# Fitting a minibinder to a putative restriction endonuclease domain

The target is a putative restriction endonuclease domain-containing protein from Bacteroidota.

Target sequence: MNSTATILPHYTYDDWKHWEGKWELIKGIPHAMSPSPVPKHQRIAGNIFTEFRLPLKTYNRGAPYQPLDYRVSDDTILQPDMLVVCGEISKQYLDFTPALVVEVLSPSTALKDRHTKYGIYEKQGIKYYIIIAPDKEEVEIYELIDGEYQLKQNGRNLVHEFSFSECNARVDFKEIW

The starting design is a helical minibinder of 65 residues: DDEERIYEIWNFLVFRGYYLFKFEGDKDYLKKVKELLKEFAKDFNEEEVEEFIAELAEEVKEFAR

Here is the predicted structure of the unmutated complex.
């Protein structure tokens, strides 16, 4: 067996911040992001943002965000489709754990979202991870329980109450399609 | 382990190929990526190399659109 994996370049945030194009960095390896998501992906992403914005605006303690740079570590920078952050982001990137992350699948990202990012988000202690599959019109809601994600609900027209430390958000996923 | 190695090589080479193609305008980018593949995966035979490069070329084209 050839163990040449140790000779691949290992990139960091200092490298990544100078690149042109949209890239995530995962354990030092660049991963291309689609520069132009298809219209259905864009619509669902906008709709899920809206569904979290409405209940959260009342408490002013958590807010949803469209994609921003989530710096997990020096060699891992992700750009989730939507995040809920409880707290103030004072830098050009998020460097603390969000309360919730949403990934809207595309053909090119499905394995990454279901396996690689799932593990990263779980290890980071993100309370909720939501995977949305536009083609199947399916929502999967994972909640972190005792350090591990457990699938709490899956389906098309779910209603779920998300509990954050200082606020709640009741979301009707019927509204995102 | 071996699957993880191949996945890492794939993502690095997609990055290299896309960057050469899109941002450096290198029309010979697949030749350069093939040489790197042979360096990183010396255990690939010629058919495996050609298959890998064909799939990578499709991926780079999809991202460049």
């Amino acid at each position: 067996m050839n163990s040449t994996a140790t000779i691949l370049p290992h990139y960091t945030y200092d490298d990544w911040k100078h690149w042109e194009g949209k890239w995530e960095l995962i354990k030092g390896i660049p991963h291309a992001m689609s520069p132009s998501p298809v219209p259905k992906h864009q619509r669902i992403a906008g709709n899920i943002f809206t569904e979290f914005r409405l209940p959260l605006k009342t408490y002013n303690r958590g807010a949803p965000y469209q994609p921003l740079d989530y710096r997990v570590s020096d060699d891992t920078i992700l750009q989730p489709d939507m995040l809920v952050v409880c707290g103030e982001i004072s830098k050009q990137y998020l460097d603390f754990t969000p309360a919730l992350v949403v990934e809207v699948l595309s053909p090119s990202t499905a394995l990454k979202d279901r396996h690689t990012k799932y593990g990263i988000y779980e290890k980071q202690g993100i309370k909720y991870y939501i995977i949305i599959a536009p083609d199947k019109e399916e929502v999967e809601i994972y909640e972190l329980i005792d350090g591990e994600y457990q699938l709490k609900q899956n389906g098309r027209n779910l209603v779920h109450e998300f509990s954050f430390s200082e606020c709640n958000a009741r979301v009707d996923f019927k509204e995102i399609w | 382990d071996d699957e993880e190695r191949i996945y890492e090589i794939w993502n690095f080479l997609v990055f290299r190929g896309y960057y050469l193609f899109k941002f450096e305008g290198d029309k010979d980018y697949l030749k350069k990526v093939k040489e790197l593949l042979k360096e990183f995966a010396k255990d690939f035979n010629e058919e495996e190399v050609e298959e890998f490069i064909a799939e990578l070329a499709e991926e780079v084209k999809e991202f460049a659109r």

The site combines a loop near the target's N-terminus, including Leu8, Pro9 and Tyr11, with a patch formed by Trp19, Trp23 and the strand around Pro30 and His31. The binder's first helix lies across both, with the second and third helices touching the edges. Every complex described here is a model, and every binding outcome is a prediction drawn from those models.

Each candidate carries one substitution and is compared with the reference, the best design so far.

## The Leu8 loop and the tryptophan patch

The first candidate makes Ile9→Tyr in helix 1, where the isoleucine rests against target Leu8. Predicted binding is sharply reduced. The complex cannot be modeled with confidence, so the new contacts are unknown, but a long aromatic side chain may not fit where a compact, branched one sat.

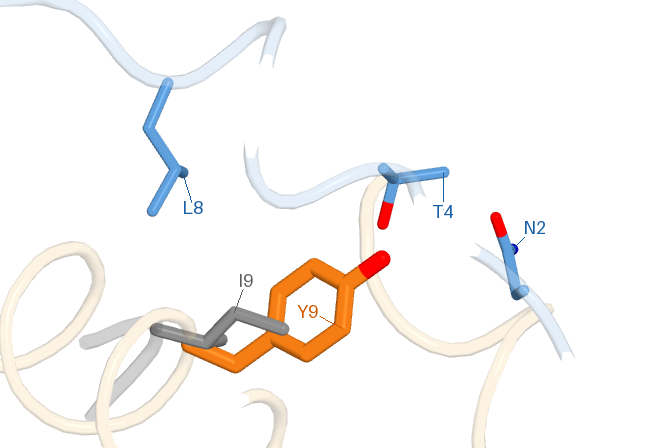
Ile9→Tyr laid onto the reference pose near target Thr4 and Leu8, with the old side chain gray, the new one orange and target residues blue. Only one of the repeated predictions is pictured each time, with dashes for its possible hydrogen bonds; the text follows the consensus of the predictions, so the two can differ.

Binder Phe15, also in helix 1, nestles among target Tyr11, Trp19, Trp23 and Pro30. Phe15→Trp is predicted to impair binding severely. No reliable arrangement emerges, perhaps because the larger indole crowds this cluster of rings.

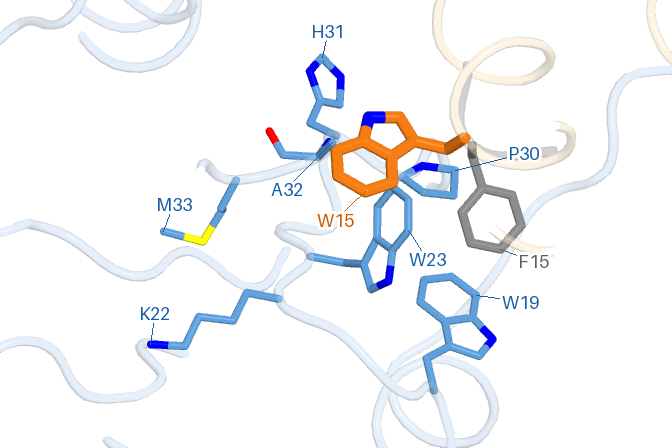
Phe15→Trp overlaid on the reference pose, with target Trp19, Trp23, Pro30 and His31.

In helix 2, Phe40→Met replaces a ring that lies against target Ile7 and Leu8. The substitution is computed to be unfavorable, and the binder's placement becomes uncertain. Methionine is still hydrophobic, so the loop may prefer a broad, flat surface to a flexible chain.

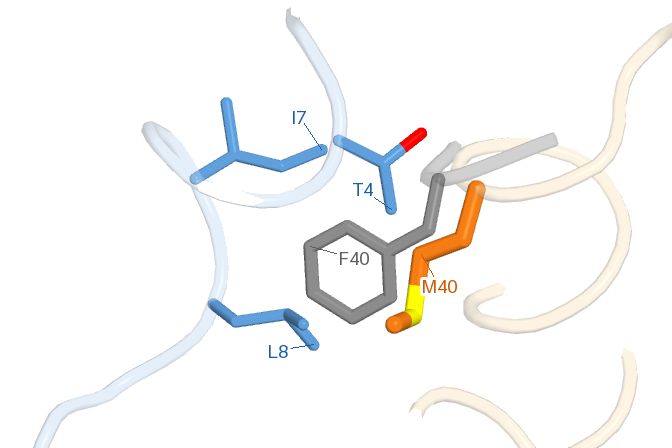
Phe40→Met beside target Thr4, Ile7 and Leu8.

Ile9→Met returns to the binder's contact with target Leu8, this time with an unbranched chain. It is expected to hurt a great deal, and it yields no dependable model. Taken with the tyrosine result, this suggests that isoleucine's particular shape matters.

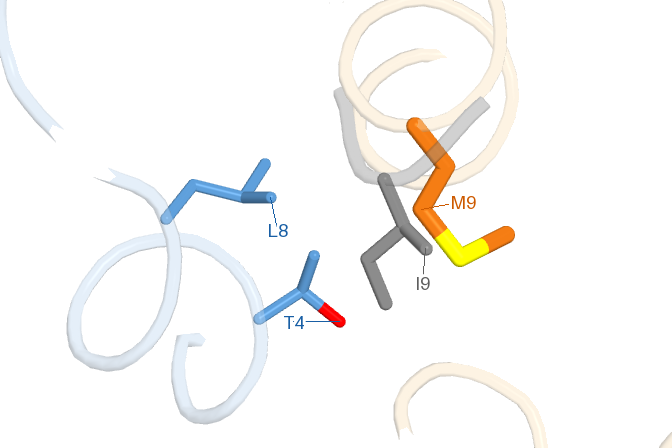
Ile9→Met near target Thr4 and Leu8.

Binder Phe12 covers target Leu8, Pro9 and Tyr11 from helix 1. With Phe12→Arg, predicted binding drops steeply. The pose is unresolved, but putting a charge against this largely nonpolar surface would plausibly cost both packing and favorable contact with water.

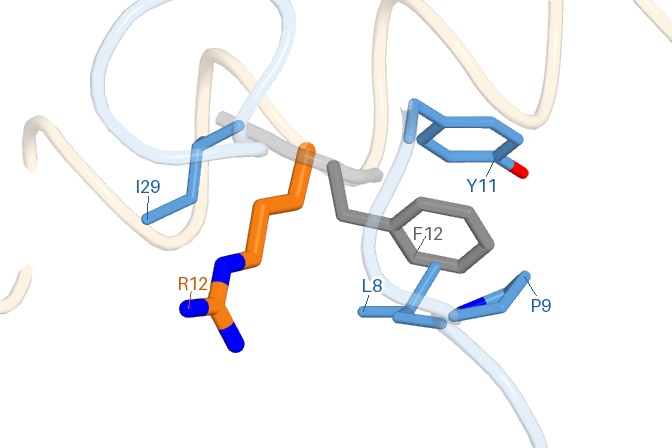
Phe12→Arg with target Leu8, Pro9, Tyr11 and Ile29.

Phe15→Met puts a flexible chain in place of the ring that meets target Tyr11, Trp19, Trp23 and Pro30. This is computed to be highly unfavorable, with no trustworthy pose. Methionine probably cannot reproduce the way a flat ring fits against aromatic residues and proline.

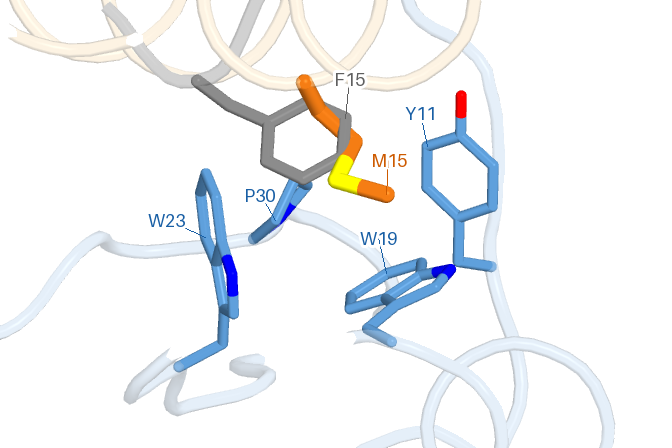
Phe15→Met among target Tyr11, Trp19, Trp23 and Pro30.

Phe15→Tyr keeps the ring in that same cluster and adds only a hydroxyl. Predicted binding is greatly reduced, and the docking is again uncertain. The hydroxyl may lack room or a hydrogen-bond partner, so being aromatic does not appear to be enough.

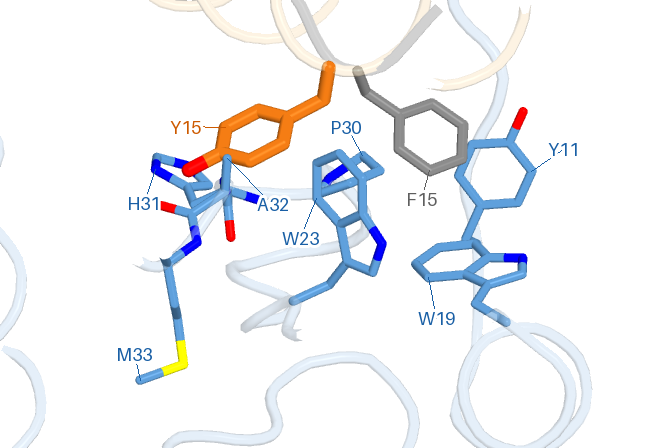
Phe15→Tyr laid onto the reference pose, with target Tyr11, Trp19, Trp23 and Pro30.

Phe40→Tyr adds a hydroxyl to the helix 2 ring that touches target Ile7 and Leu8. It is predicted to improve binding substantially, and this candidate becomes the reference. Tyr40 contacts target Thr6 and Leu8. It preserves the flat surface that methionine lacked, and its polar tip may suit the loop's edge, although no hydrogen bond from it is seen.

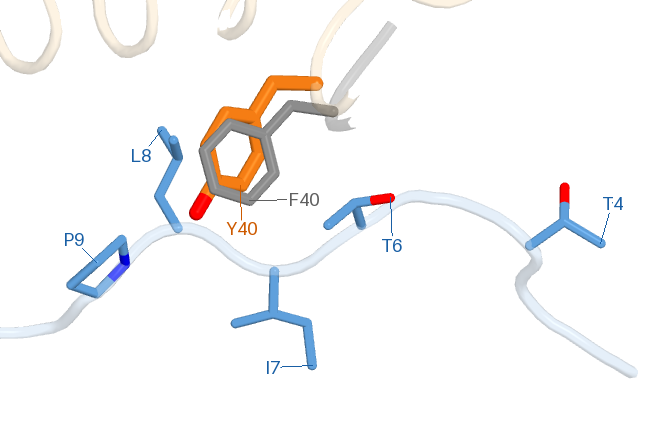
Phe40→Tyr against target Thr6, Ile7, Leu8 and Pro9.

Leu37→Ala, added to the Tyr40 design, shortens a helix 2 residue that has no consistent contact with the target. The change is expected to hurt badly. Ala37 makes no steady contact either, and binder Arg5 gains one with target Leu8. These contacts do not explain the loss; the leucine may support the binder's own fold.

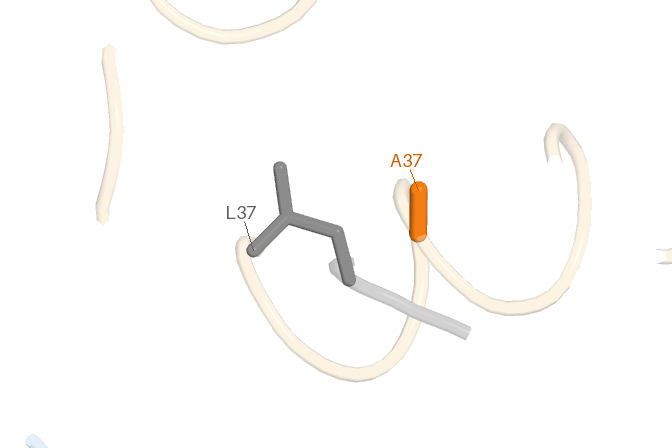
Leu37→Ala, with no target residue close enough to be drawn.

## Around His31 and Ala32

In the current reference, Tyr7 of binder helix 1 leans on target His31 and Leu111. Tyr7→Asp is computed to be favorable and joins Tyr40 in the reference. Asp7 only grazes His31, so added packing cannot account for the gain. A small acidic residue might suit the surroundings, which include target Lys112, but no salt bridge is evident.

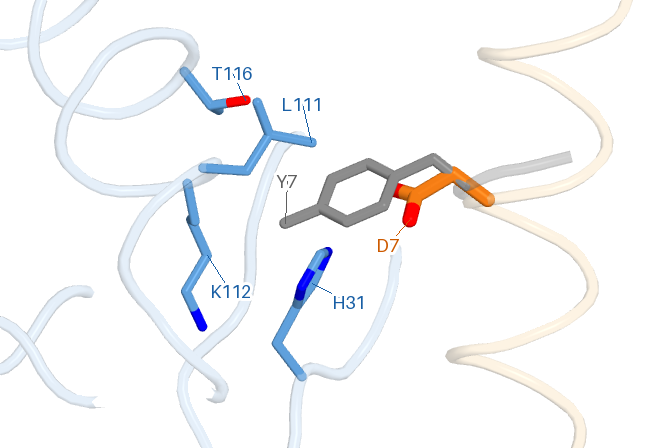
Tyr7→Asp near target His31, Leu111, Lys112 and Thr116.

Phe63→Thr removes a helix 3 ring that touches target Trp23, Ala32 and Met33. Predicted binding is essentially unchanged, so the reference keeps its phenylalanine. Thr63 still reaches Trp23 and Ala32, and the missing Met33 contact seems to matter little.

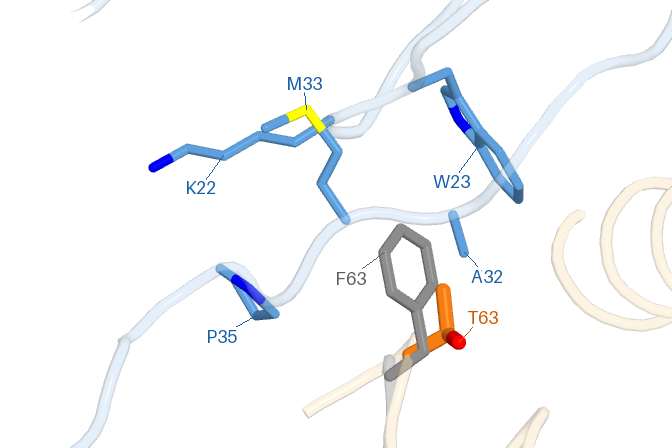
Phe63→Thr beside target Trp23, Ala32 and Met33.

## The faces toward Pro30, Ile29 and Met33

Phe15→Leu tests a branched aliphatic side chain at the binder's contact with target Tyr11, Trp19, Trp23 and Pro30. It is predicted to impair binding heavily and leaves no credible pose. With larger, smaller, more flexible and more polar replacements all disfavored, the pocket appears closely matched to phenylalanine.

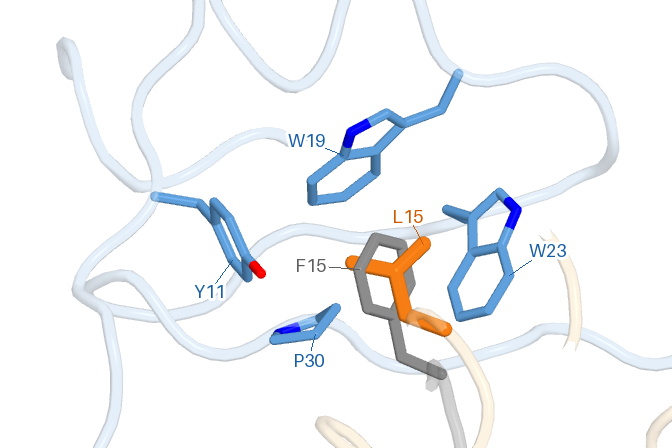
Phe15→Leu surrounded by target Tyr11, Trp19, Trp23 and Pro30.

Binder Glu8 in helix 1 lies against target Ile29, and Glu8→Leu gives that residue a hydrophobic neighbor. Predicted binding is reduced. Leu8 of the binder keeps the Ile29 contact, but hydrogen bonds to target Thr6 from binder Arg5 and the Glu39 backbone disappear. The glutamate may help position Arg5, one helical turn away.

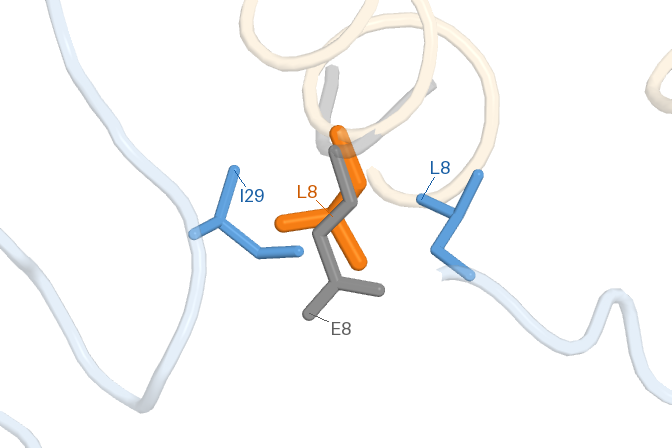
Glu8→Leu with target Leu8 and Ile29.

Phe63→Tyr extends the helix 3 ring that rests on target Trp23, Ala32 and Met33. It is expected to make little difference and is not carried forward. Tyr63 leaves Trp23 and lies along Ala32, Met33, Ser34 and Pro35, while the binder's Glu39 backbone loses its bond to target Thr6. This position seems tolerant, and losing that bond alone need not be costly.

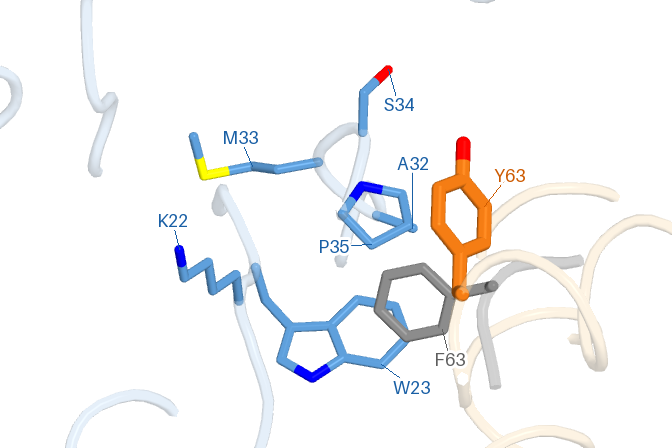
Phe63→Tyr alongside target Trp23, Ala32, Met33, Ser34 and Pro35.

## The backbone at Thr6

Arg5, near the start of binder helix 1, donates a hydrogen bond to the backbone of target Thr6. Arg5→Met is computed to be unfavorable. Met5 forms no lasting contact with the target, which suggests that a long side chain is of little use here without a donor at its tip.

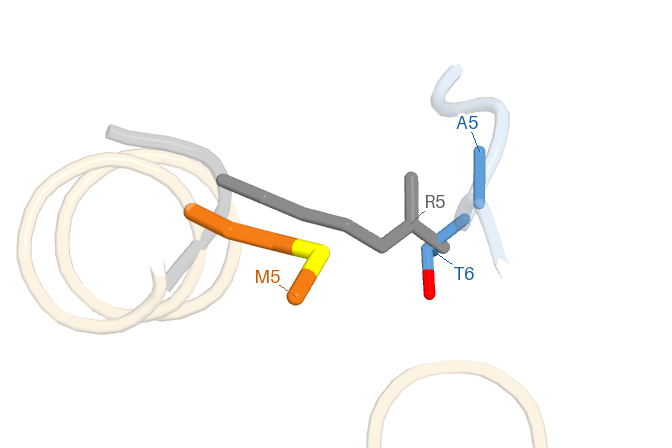
Arg5→Met near target Ala5 and Thr6.

Arg5→Thr replaces the same Thr6-binding arginine with a short polar residue. This too is predicted to impair binding. Binder Thr5 merely brushes target Thr4, and the Glu39 backbone bond to Thr6 is also lost. Threonine can donate a hydrogen bond but probably lacks the reach.

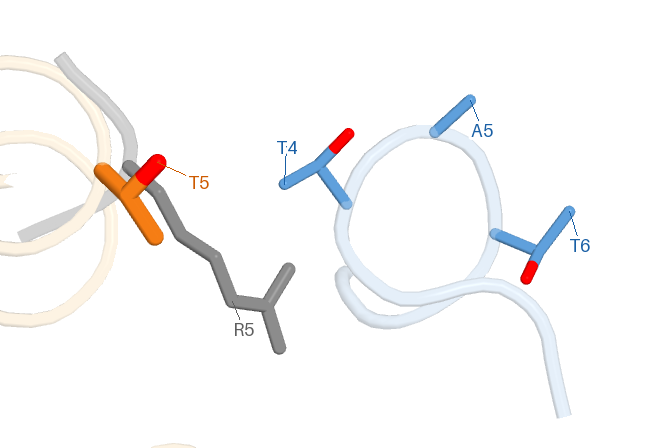
Arg5→Thr near target Thr4, Ala5 and Thr6.

## The rim at Glu20 and Trp23

Binder Tyr19 in helix 1 contacts target Trp19 and Glu20 and forms a hydrogen bond with the Glu20 backbone. Tyr19→Phe removes just the hydroxyl. Predicted binding is far weaker, and the model no longer places the binder reliably. Since the ring is retained, the lost hydrogen bond is the likely cause.

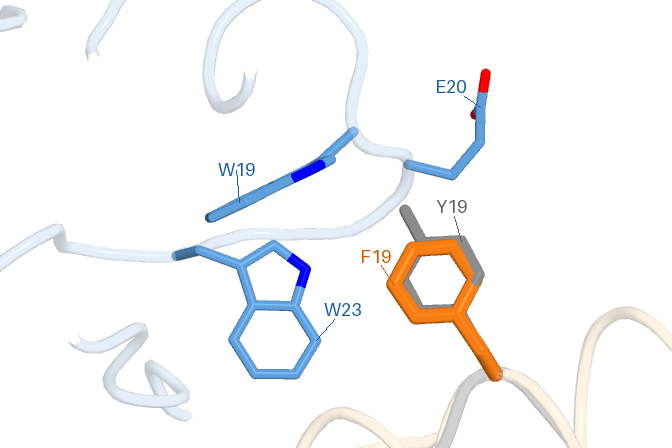
Tyr19→Phe overlaid on the reference pose, with target Trp19, Glu20 and Trp23.

Next door, binder Tyr18 sits against target Trp23. Tyr18→Thr is expected to help, and the candidate becomes the reference. Thr18 keeps the Trp23 contact with much less bulk. The contacts alone do not explain the gain, though a smaller side chain may let the helix settle more comfortably.

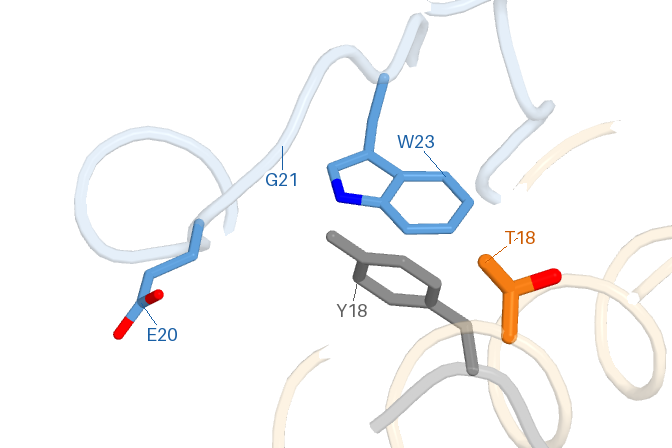
Tyr18→Thr beside target Glu20, Gly21 and Trp23.

## What this target wants from a binder

The best design combines Phe40→Tyr, Tyr7→Asp and Tyr18→Thr. Its interface is modeled with confidence, and its predicted binding is much improved over the start.

Final sequence: DDEERIDEIWNFLVFRGTYLFKFEGDKDYLKKVKELLKEYAKDFNEEEVEEFIAELAEEVKEFAR

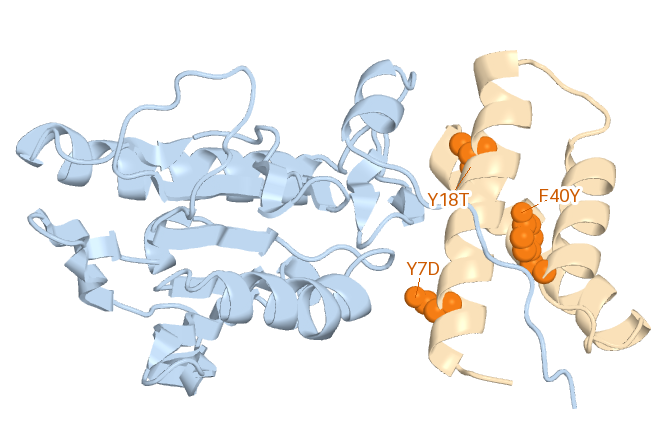
The whole final complex, with the target pale blue, the binder pale orange and the side chains that differ from the start as orange spheres.

The predictions favor a closely fitted hydrophobic center on helix 1: binder Ile9 against target Leu8, Phe12 over Leu8, Pro9 and Tyr11, and Phe15 among Tyr11, Trp19, Trp23 and Pro30. They disfavor longer side chains at position 9, arginine at 12, and every alternative tried at 15.

Around that center, they favor polar groups with enough reach. Binder Arg5 bonds to the target's Thr6 backbone, Tyr19 bonds to the Glu20 backbone, and Tyr40 lays its ring along Thr6, Ile7 and Leu8. Binder Asn11 also hydrogen-bonds to target His31 in the final model, though its contribution is untested.

At binder positions 7 and 18, the small polar residues aspartate and threonine are preferred to tyrosine, while position 63 accepts phenylalanine, tyrosine or threonine about equally. The predictions argue against removing the hydrogen-bond donors at 5 and 19, replacing Glu8 with leucine, or trimming Leu37, which seems to matter even without steady contact with the target.